Gripping a surface where nonpolar side chains lie among lysines and glutamines is a problem of balance: a binder has to cover the greasy parts without stranding polar groups away from water. The bacterial UPF0178 protein SAMEA3545291_00147 posed this problem for a nanobody, at a site built from helices and loops near both ends of its chain. All structures and changes in binding described here were computed, and none was confirmed by measurement.

The target sequence was: MQIFVDADACPVVDIVEKTARKYQIPVTLLCDTNHILTSGYSEVVVVGAGADAVDYKLISLCRRGDIVVTQDYGVAAMALGKSAYAIHQSGKWYTDENIDQMLMERHLNKKARRASHKNHLKGPKKRTEEDDERFAQSFEQLIKAALKETVKTYIP

The starting nanobody sequence was: QLQLQESGPGLVKPSETLSLTCTVSGGSVSATQVTWSWIRQPPGKGLEWIGHILLNGVADYNPSLENRVTISVDTSKNQFSLKLSSVTAADTAVYYCARLDIYPGRPEPRAYRGQGTLVTVSS

Folding the sequences together gives this model.
Amino acid sequence: MQIFVDADACPVVDIVEKTARKYQIPVTLLCDTNHILTSGYSEVVVVGAGADAVDYKLISLCRRGDIVVTQDYGVAAMALGKSAYAIHQSGKWYTDENIDQMLMERHLNKKARRASHKNHLKGPKKRTEEDDERFAQSFEQLIKAALKETVKTYIP
Amino acid sequence: QLQLQESGPGLVKPSETLSLTCTVSGGSVSATQVTWSWIRQPPGKGLEWIGHILLNGVADYNPSLENRVTISVDTSKNQFSLKLSSVTAADTAVYYCARLDIYPGRPEPRAYRGQGTLVTVSS
Repeated sequence: MQIFVDADACPVVDIVEKTARKYQIPVTLLCDTNHILTSGYSEVVVVGAGADAVDYKLISLCRRGDIVVTQDYGVAAMALGKSAYAIHQSGKWYTDENIDQMLMERHLNKKARRASHKNHLKGPKKRTEEDDERFAQSFEQLIKAALKETVKTYIP
Repeated sequence: QLQLQESGPGLVKPSETLSLTCTVSGGSVSATQVTWSWIRQPPGKGLEWIGHILLNGVADYNPSLENRVTISVDTSKNQFSLKLSSVTAADTAVYYCARLDIYPGRPEPRAYRGQGTLVTVSS
């Protein structure tokens, strides 16, 4: 079991590393050549520029029982297809049951933004400490669920 | 060769505490990147996960048992243990201790299980 992070513009990298260290689970951060990161805990994989290069690399490394942190619903769907776990930076778990709803909500929100005169004058809401605490708690619960399921699967 | 062996009383009275010990040989209970688990199988039923613990003391338990169960590690004896309080006949089962390696970069985790010990709850 290991954790993969699509680290380009990911606001929760520090939270992921702190929580993963508690469970001694390795983290791989994937970033492009324009957003190179350093980490004292995580392996950093730098991927060349190009459309979807990070996504393809992340999914190529991902295996059953791994955990993926991503805001990309396509990456999440592919992770779920490999029997991995996926979580959004908001703390929402991606599931086979909800992935279509989350894609529809994204579509409707994008459509609402295009119809709104004021949406272009205001930036996205800034993350708060409460948002970070919500992700941290949800991510830790996902790790616990994944470990529990691994025990059930591999201990006959 | 890593081996796990369950030990403890085979008969426990209702309302008392079930106490089991898993002795680890051919390896260390202080190993990193592993979980130390207890599972059980009631007669004629499937396996039930009781809980697990990591060396750093982080534990997680089956919600149905959470209020009655404690798992602990004794590094000095190379053992980990199960305590299940307030037992009833429903707690009669074969109890297994187990180790799961959460080793990174492998296709499949490695699992190790004891032979199991029958615990009967009866007056």

Residues are numbered sequentially along each chain, with no antibody numbering scheme. Each round made a substitution in the current lead, the best design so far, and was judged against it.

In round 1, the predicted affinity conferred by L54M roughly equalled that of the starting design. The CDR2 leucine rested against target Y23, and the more flexible methionine kept that contact while also reaching target Q24. The extra reach brought no clear benefit, so leucine stayed.

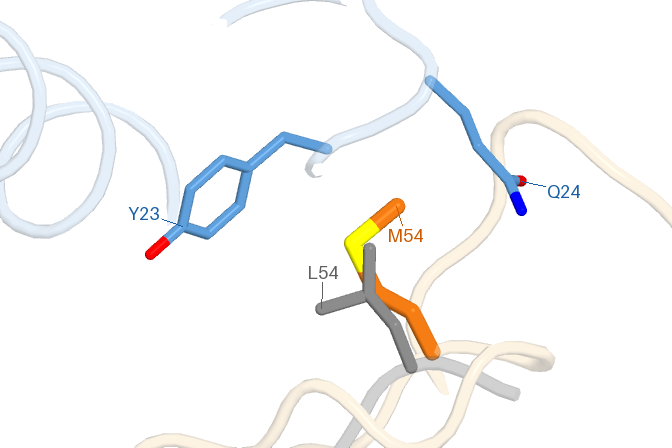
L54M beside target Y23 and Q24, with the old side chain in gray, the new one in orange and target residues in blue. Throughout, dashed lines are the polar contacts of just the one model drawn; the discussion ignores those that don't recur across predictions.

Round 2's P109Y variant was predicted to bind the target worse. The CDR3 proline lay against target T150 and Y154, whereas the variant could not be placed reliably. Proline restricts the backbone, so the loop may have lost its shape as well as a compact contact.

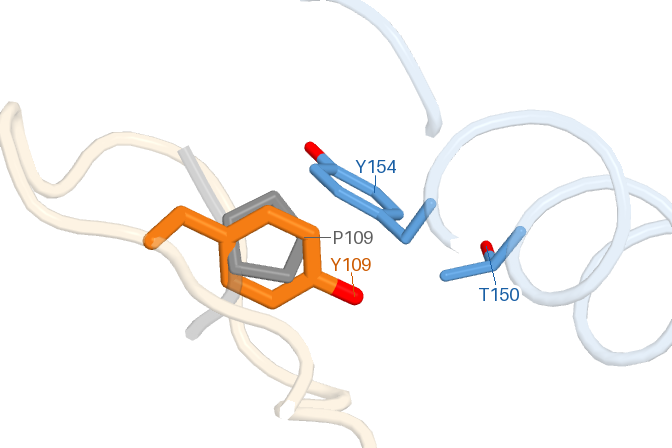
P109Y with target T150 and Y154.

Round 3 evaluated Q33N, which hurt predicted binding. The CDR1 glutamine only grazed target Q24 and P26, and no dependable complex emerged with asparagine. Both carry an amide, which suggests that the length of the side chain mattered.

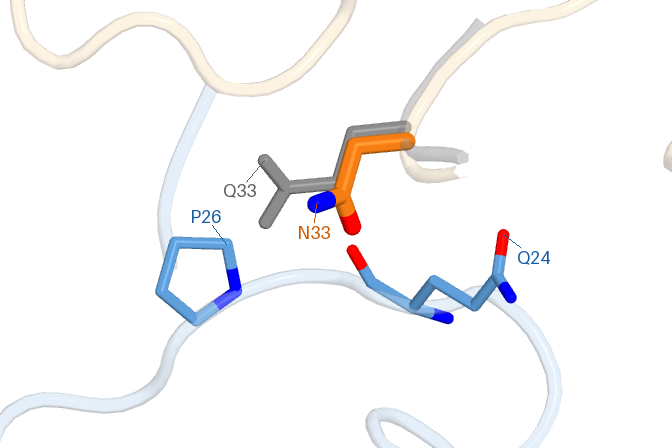
Q33N near target Q24 and P26.

Checked in silico in round 4, E108W looked like a downgrade. The CDR3 glutamate had leaned on target Y154 and hydrogen-bonded to it, while the variant's binding geometry was uncertain. A bulky indole was probably a poor substitute for a carboxylate that could accept hydrogen bonds.

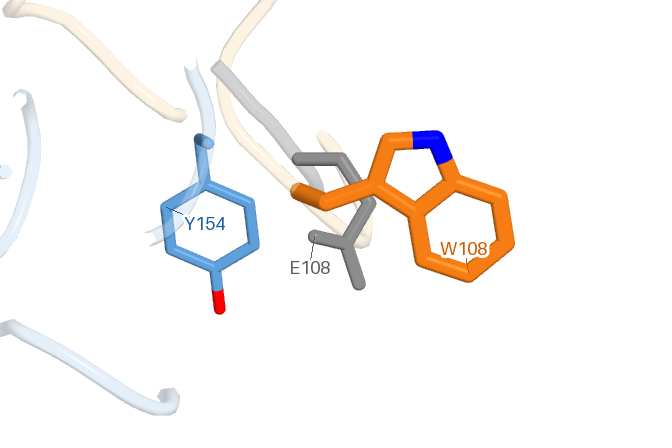
E108W beside target Y154.

The takeaway for D60M in round 5 was that predicted binding deteriorated. The CDR2 aspartate sat against target K144, and methionine yielded no trustworthy arrangement. Removing a negative charge beside a lysine plausibly cost some attraction, although no salt bridge had been modelled.

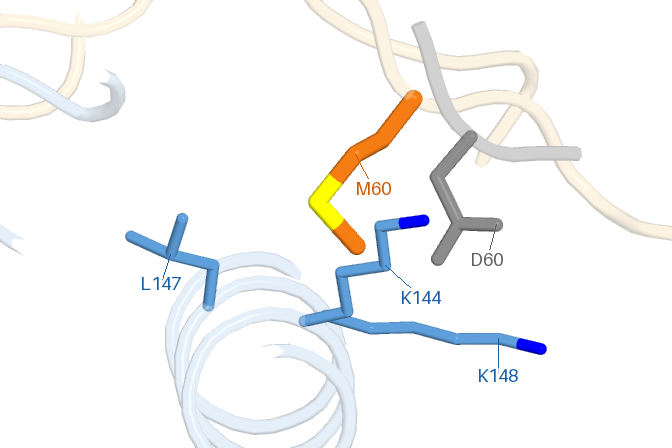
D60M with target K144, L147 and K148.

In round 6, the computed affinity with S37D about matched that of the current lead. Serine and aspartate at this CDR1 position each just brushed target V151. The position seemed too loosely engaged for the charge to matter, and serine was retained.

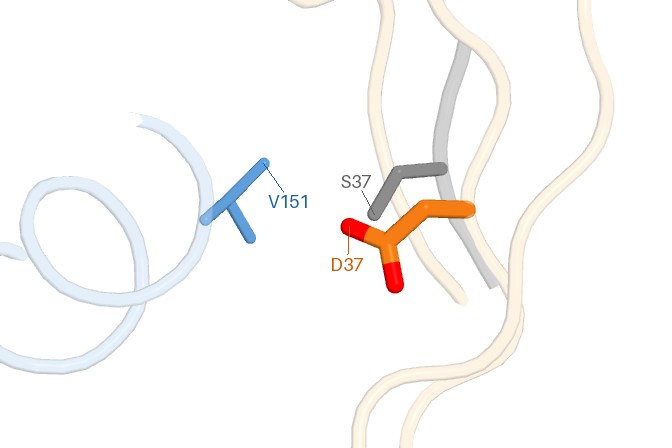
S37D near target V151.

The L100R variant of round 7 was expected to bind worse. The CDR3 leucine nestled against target T150 and V151, and the arginine variant found no convincing fit. A long, charged side chain would probably have had to shed water in a largely nonpolar spot, with little to repay that cost.

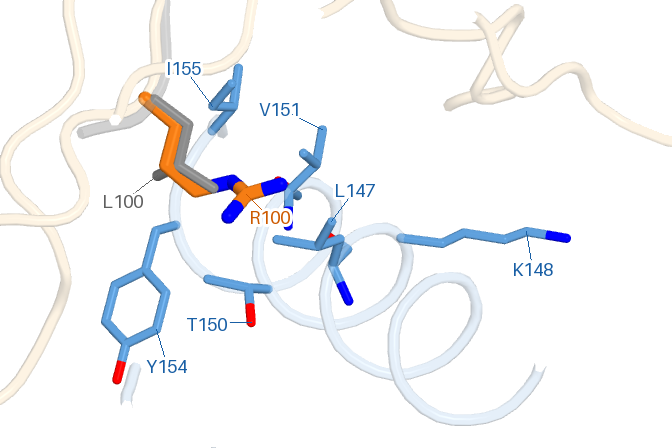
L100R, laid onto the earlier design's pose, with target L147, K148, T150, V151, Y154 and I155.

Binding was next computed for G105H, in round 8, which neither helped nor hurt. Neither glycine nor histidine at this CDR3 position made lasting contact with the target, so the added ring probably had little to act on. The current lead stood.

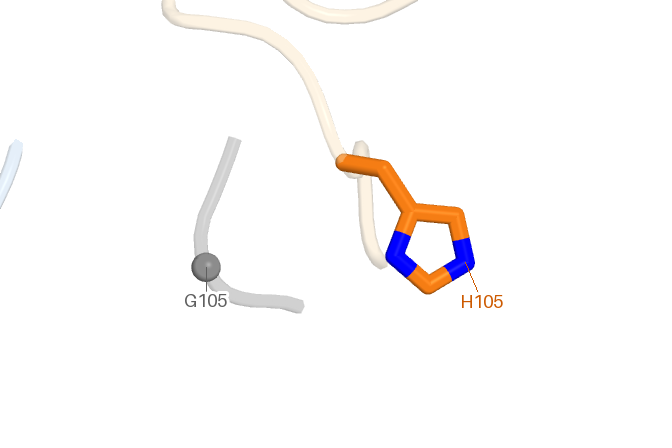
G105H, with the old binder laid onto the new pose and no target residue close enough to draw.

Modelled in round 9, H52D appeared to be a step down. The CDR2 histidine pressed against target L147, while the aspartate variant had no well-defined placement. The likely trouble was trading a ring that could cover a leucine for a small, strongly hydrated charge.

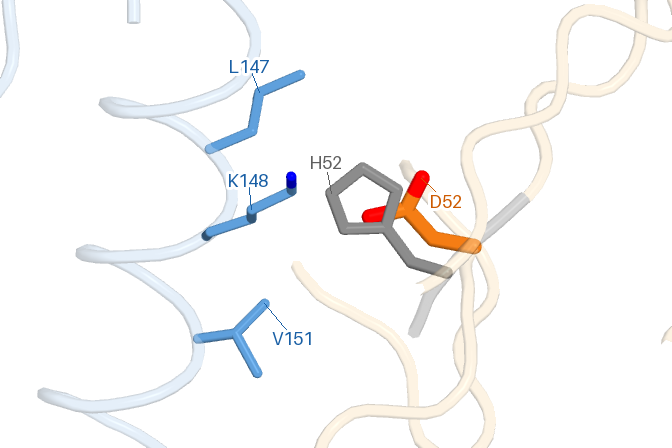
H52D with target L147, K148 and V151.

For A111Y in round 10, the upshot was that predicted binding held steady. The CDR3 alanine touched target Y154, whereas tyrosine met target I155, as did binder I39. Meanwhile binder D60 lost its contact with target K144, and binder P109 its contact with target T150. Gains and losses may have cancelled, and alanine remained.

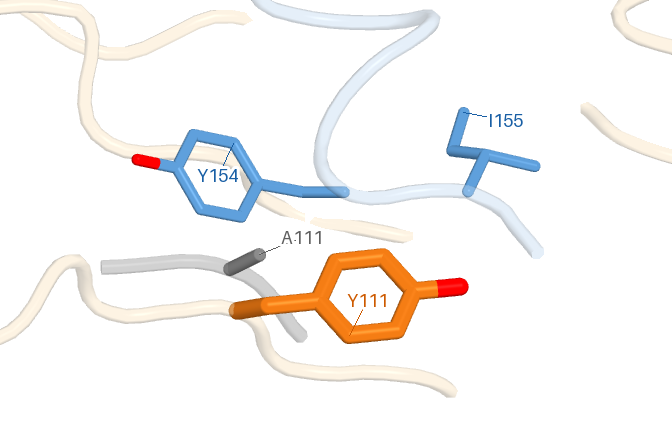
A111Y beside target Y154 and I155.

In round 11, the affinity predicted for P107R was level with that of the current lead. The CDR3 proline skimmed target R63, and arginine found no stable partner. Nearby, binder Y103 gained contacts with target Q2 and P26 as binder P104 let go of that proline. This apparently even exchange was not carried forward.

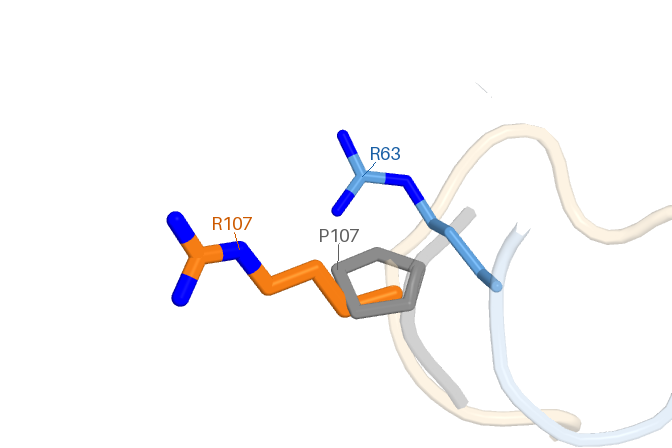
P107R near target R63.

Round 12's T35L variant was predicted to bind the target far better. The CDR1 threonine had scarcely reached target L147 and V151, but leucine settled against L147. A larger, wholly nonpolar side chain probably filled space over the target helix and shielded it from water. The variant became the current lead.

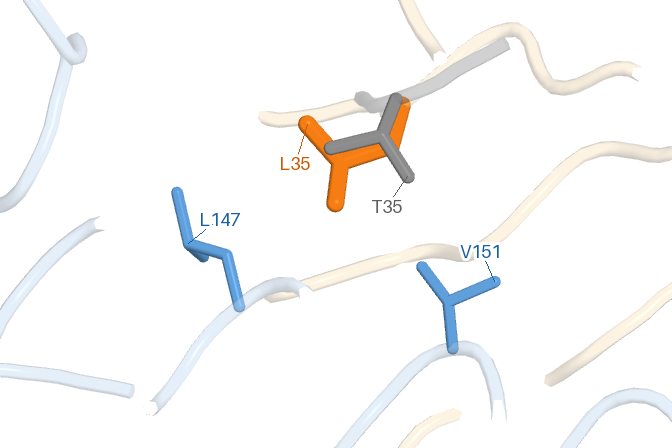
T35L with target L147 and V151.

Round 13 evaluated L55N, which greatly helped predicted binding. The CDR2 leucine had no consistent contact with the target, whereas asparagine hydrogen-bonded to target Q24. Amides can both donate and accept hydrogen bonds, so an idle greasy group seems to have given way to a well-matched polar one. L55N joined T35L in the current lead.

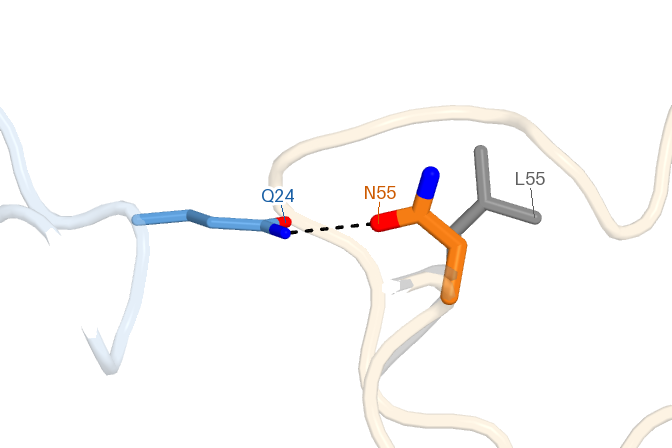
L55N beside target Q24.

Checked computationally in round 14, V58W looked like a severe downgrade. The CDR2 valine fitted against target K22 and Y23, but tryptophan kept only K22. Its rings may have been too large to sit beside the tyrosine, and a new contact between binder I39 and target I155 did not compensate.

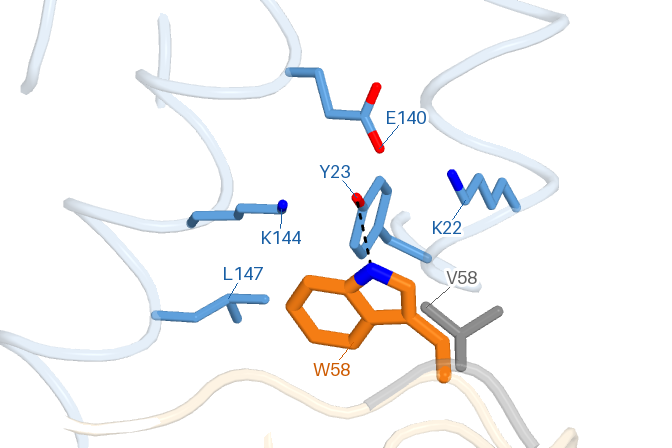
V58W with target K22, Y23, E140, K144 and L147.

The verdict on Y103E in round 15 was that predicted binding improved. The CDR3 tyrosine had lain against target Q2 and P26, while glutamate made only glancing contact with target M1. These contacts did not explain the gain, though attraction to the target's positively charged amino terminus was one possibility. Y103E was kept alongside T35L and L55N.

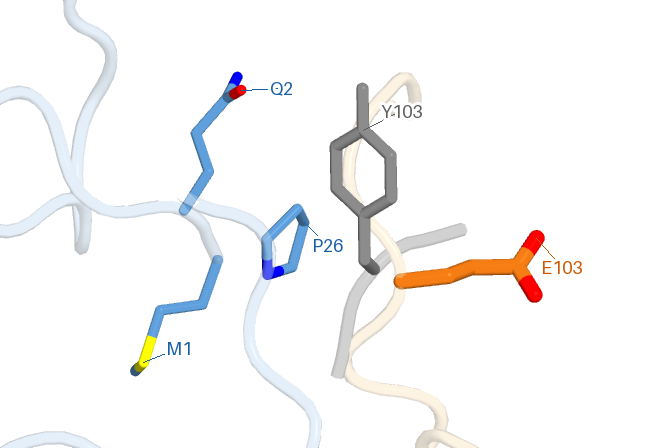
Y103E near target M1, Q2 and P26.

In round 16, the modelled affinity with E108D trailed that of the current lead. In that lead, the CDR3 glutamate touched target Y154 without a hydrogen bond. Aspartate kept the contact and added such a bond, so the contacts did not account for the loss. Together with E108W, this hinted that glutamate's length and charge suited the position in combination.

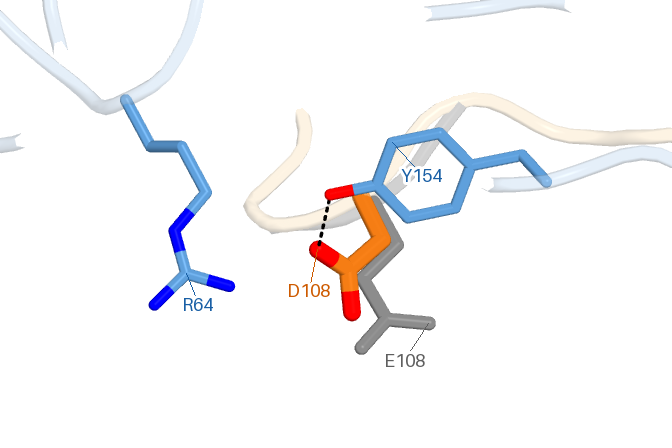
E108D with target R64 and Y154.

Round 17 tried V58W again, now with Y103E present, and the variant was predicted to bind worse. As before, tryptophan held on to target K22 but gave up valine's contact with target Y23. The same loss in two backgrounds strengthened the inference that the smaller side chain fitted better.

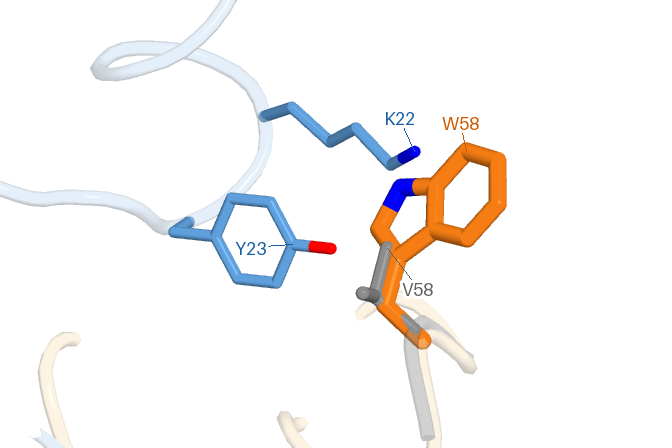
V58W beside target K22 and Y23.

Round 18 assessed A98D, which hurt computed binding. The CDR3 alanine contacted target I155, whereas aspartate met target Y154. Binder framework residues I39, L47 and W49 picked up contacts with I155, but binder L100 lost its own, and binder Q33 lost both its packing and its backbone hydrogen bond with target Q24. A charge beside the nonpolar isoleucine may have shifted the wider interface.

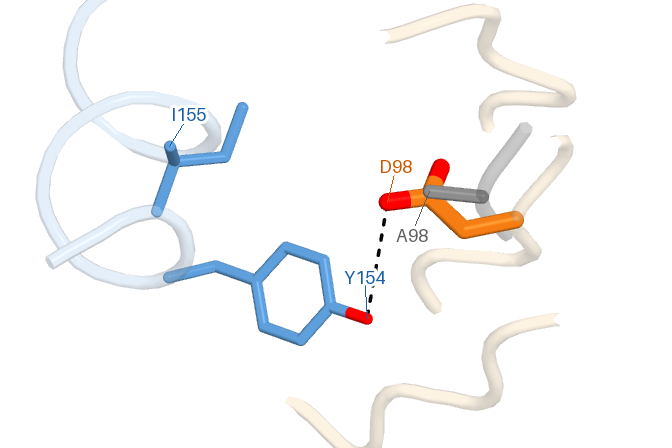
A98D with target Y154 and I155.

The best design of the series was therefore that of round 15, which carried T35L, L55N and Y103E. It was predicted to bind far better than the start, and its interface was modelled with confidence.

Its sequence was: QLQLQESGPGLVKPSETLSLTCTVSGGSVSATQVLWSWIRQPPGKGLEWIGHILNNGVADYNPSLENRVTISVDTSKNQFSLKLSSVTAADTAVYYCARLDIEPGRPEPRAYRGQGTLVTVSS

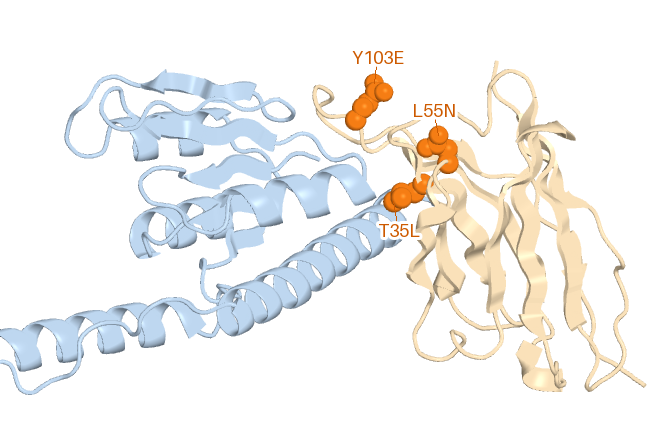
The whole final complex, with the target in pale blue, the binder in pale orange and side chains that differ from the start as orange spheres.

Taken together, the predictions favored uncharged, mostly nonpolar cover for target L147, V151 and I155. In the best design, binder L35, W49, H52, A98, L100, I102 and A111 supplied it, with leucine much preferred to threonine at 35. Along the target's tail, the models favored binder P109 and E108 against target Y154, while binder R113, never varied, hydrogen-bonded to the backbone of target P156.

Around target K22 to Q24, the predictions favored well-placed polar groups and modest size: binder N55 and Q33 engaging Q24, and a compact V58 against K22 and Y23, accompanied by an untested hydrogen bond from binder N56 to the K22 backbone. They also preferred aspartate to methionine at binder position 60, beside target K144, and glutamate to tyrosine at 103, near the target's amino terminus.

The predictions argued against putting charge into the nonpolar patch at binder positions 52, 98 and 100, large aromatic rings at 58, 108 and 109, and shortened side chains at 33 and 108. The substitutions tried at 37, 54, 105, 107 and 111 made little difference. An extra contact alone did not ensure better predicted binding, and the largest gains came where a side chain matched the chemistry of the target residue it faced.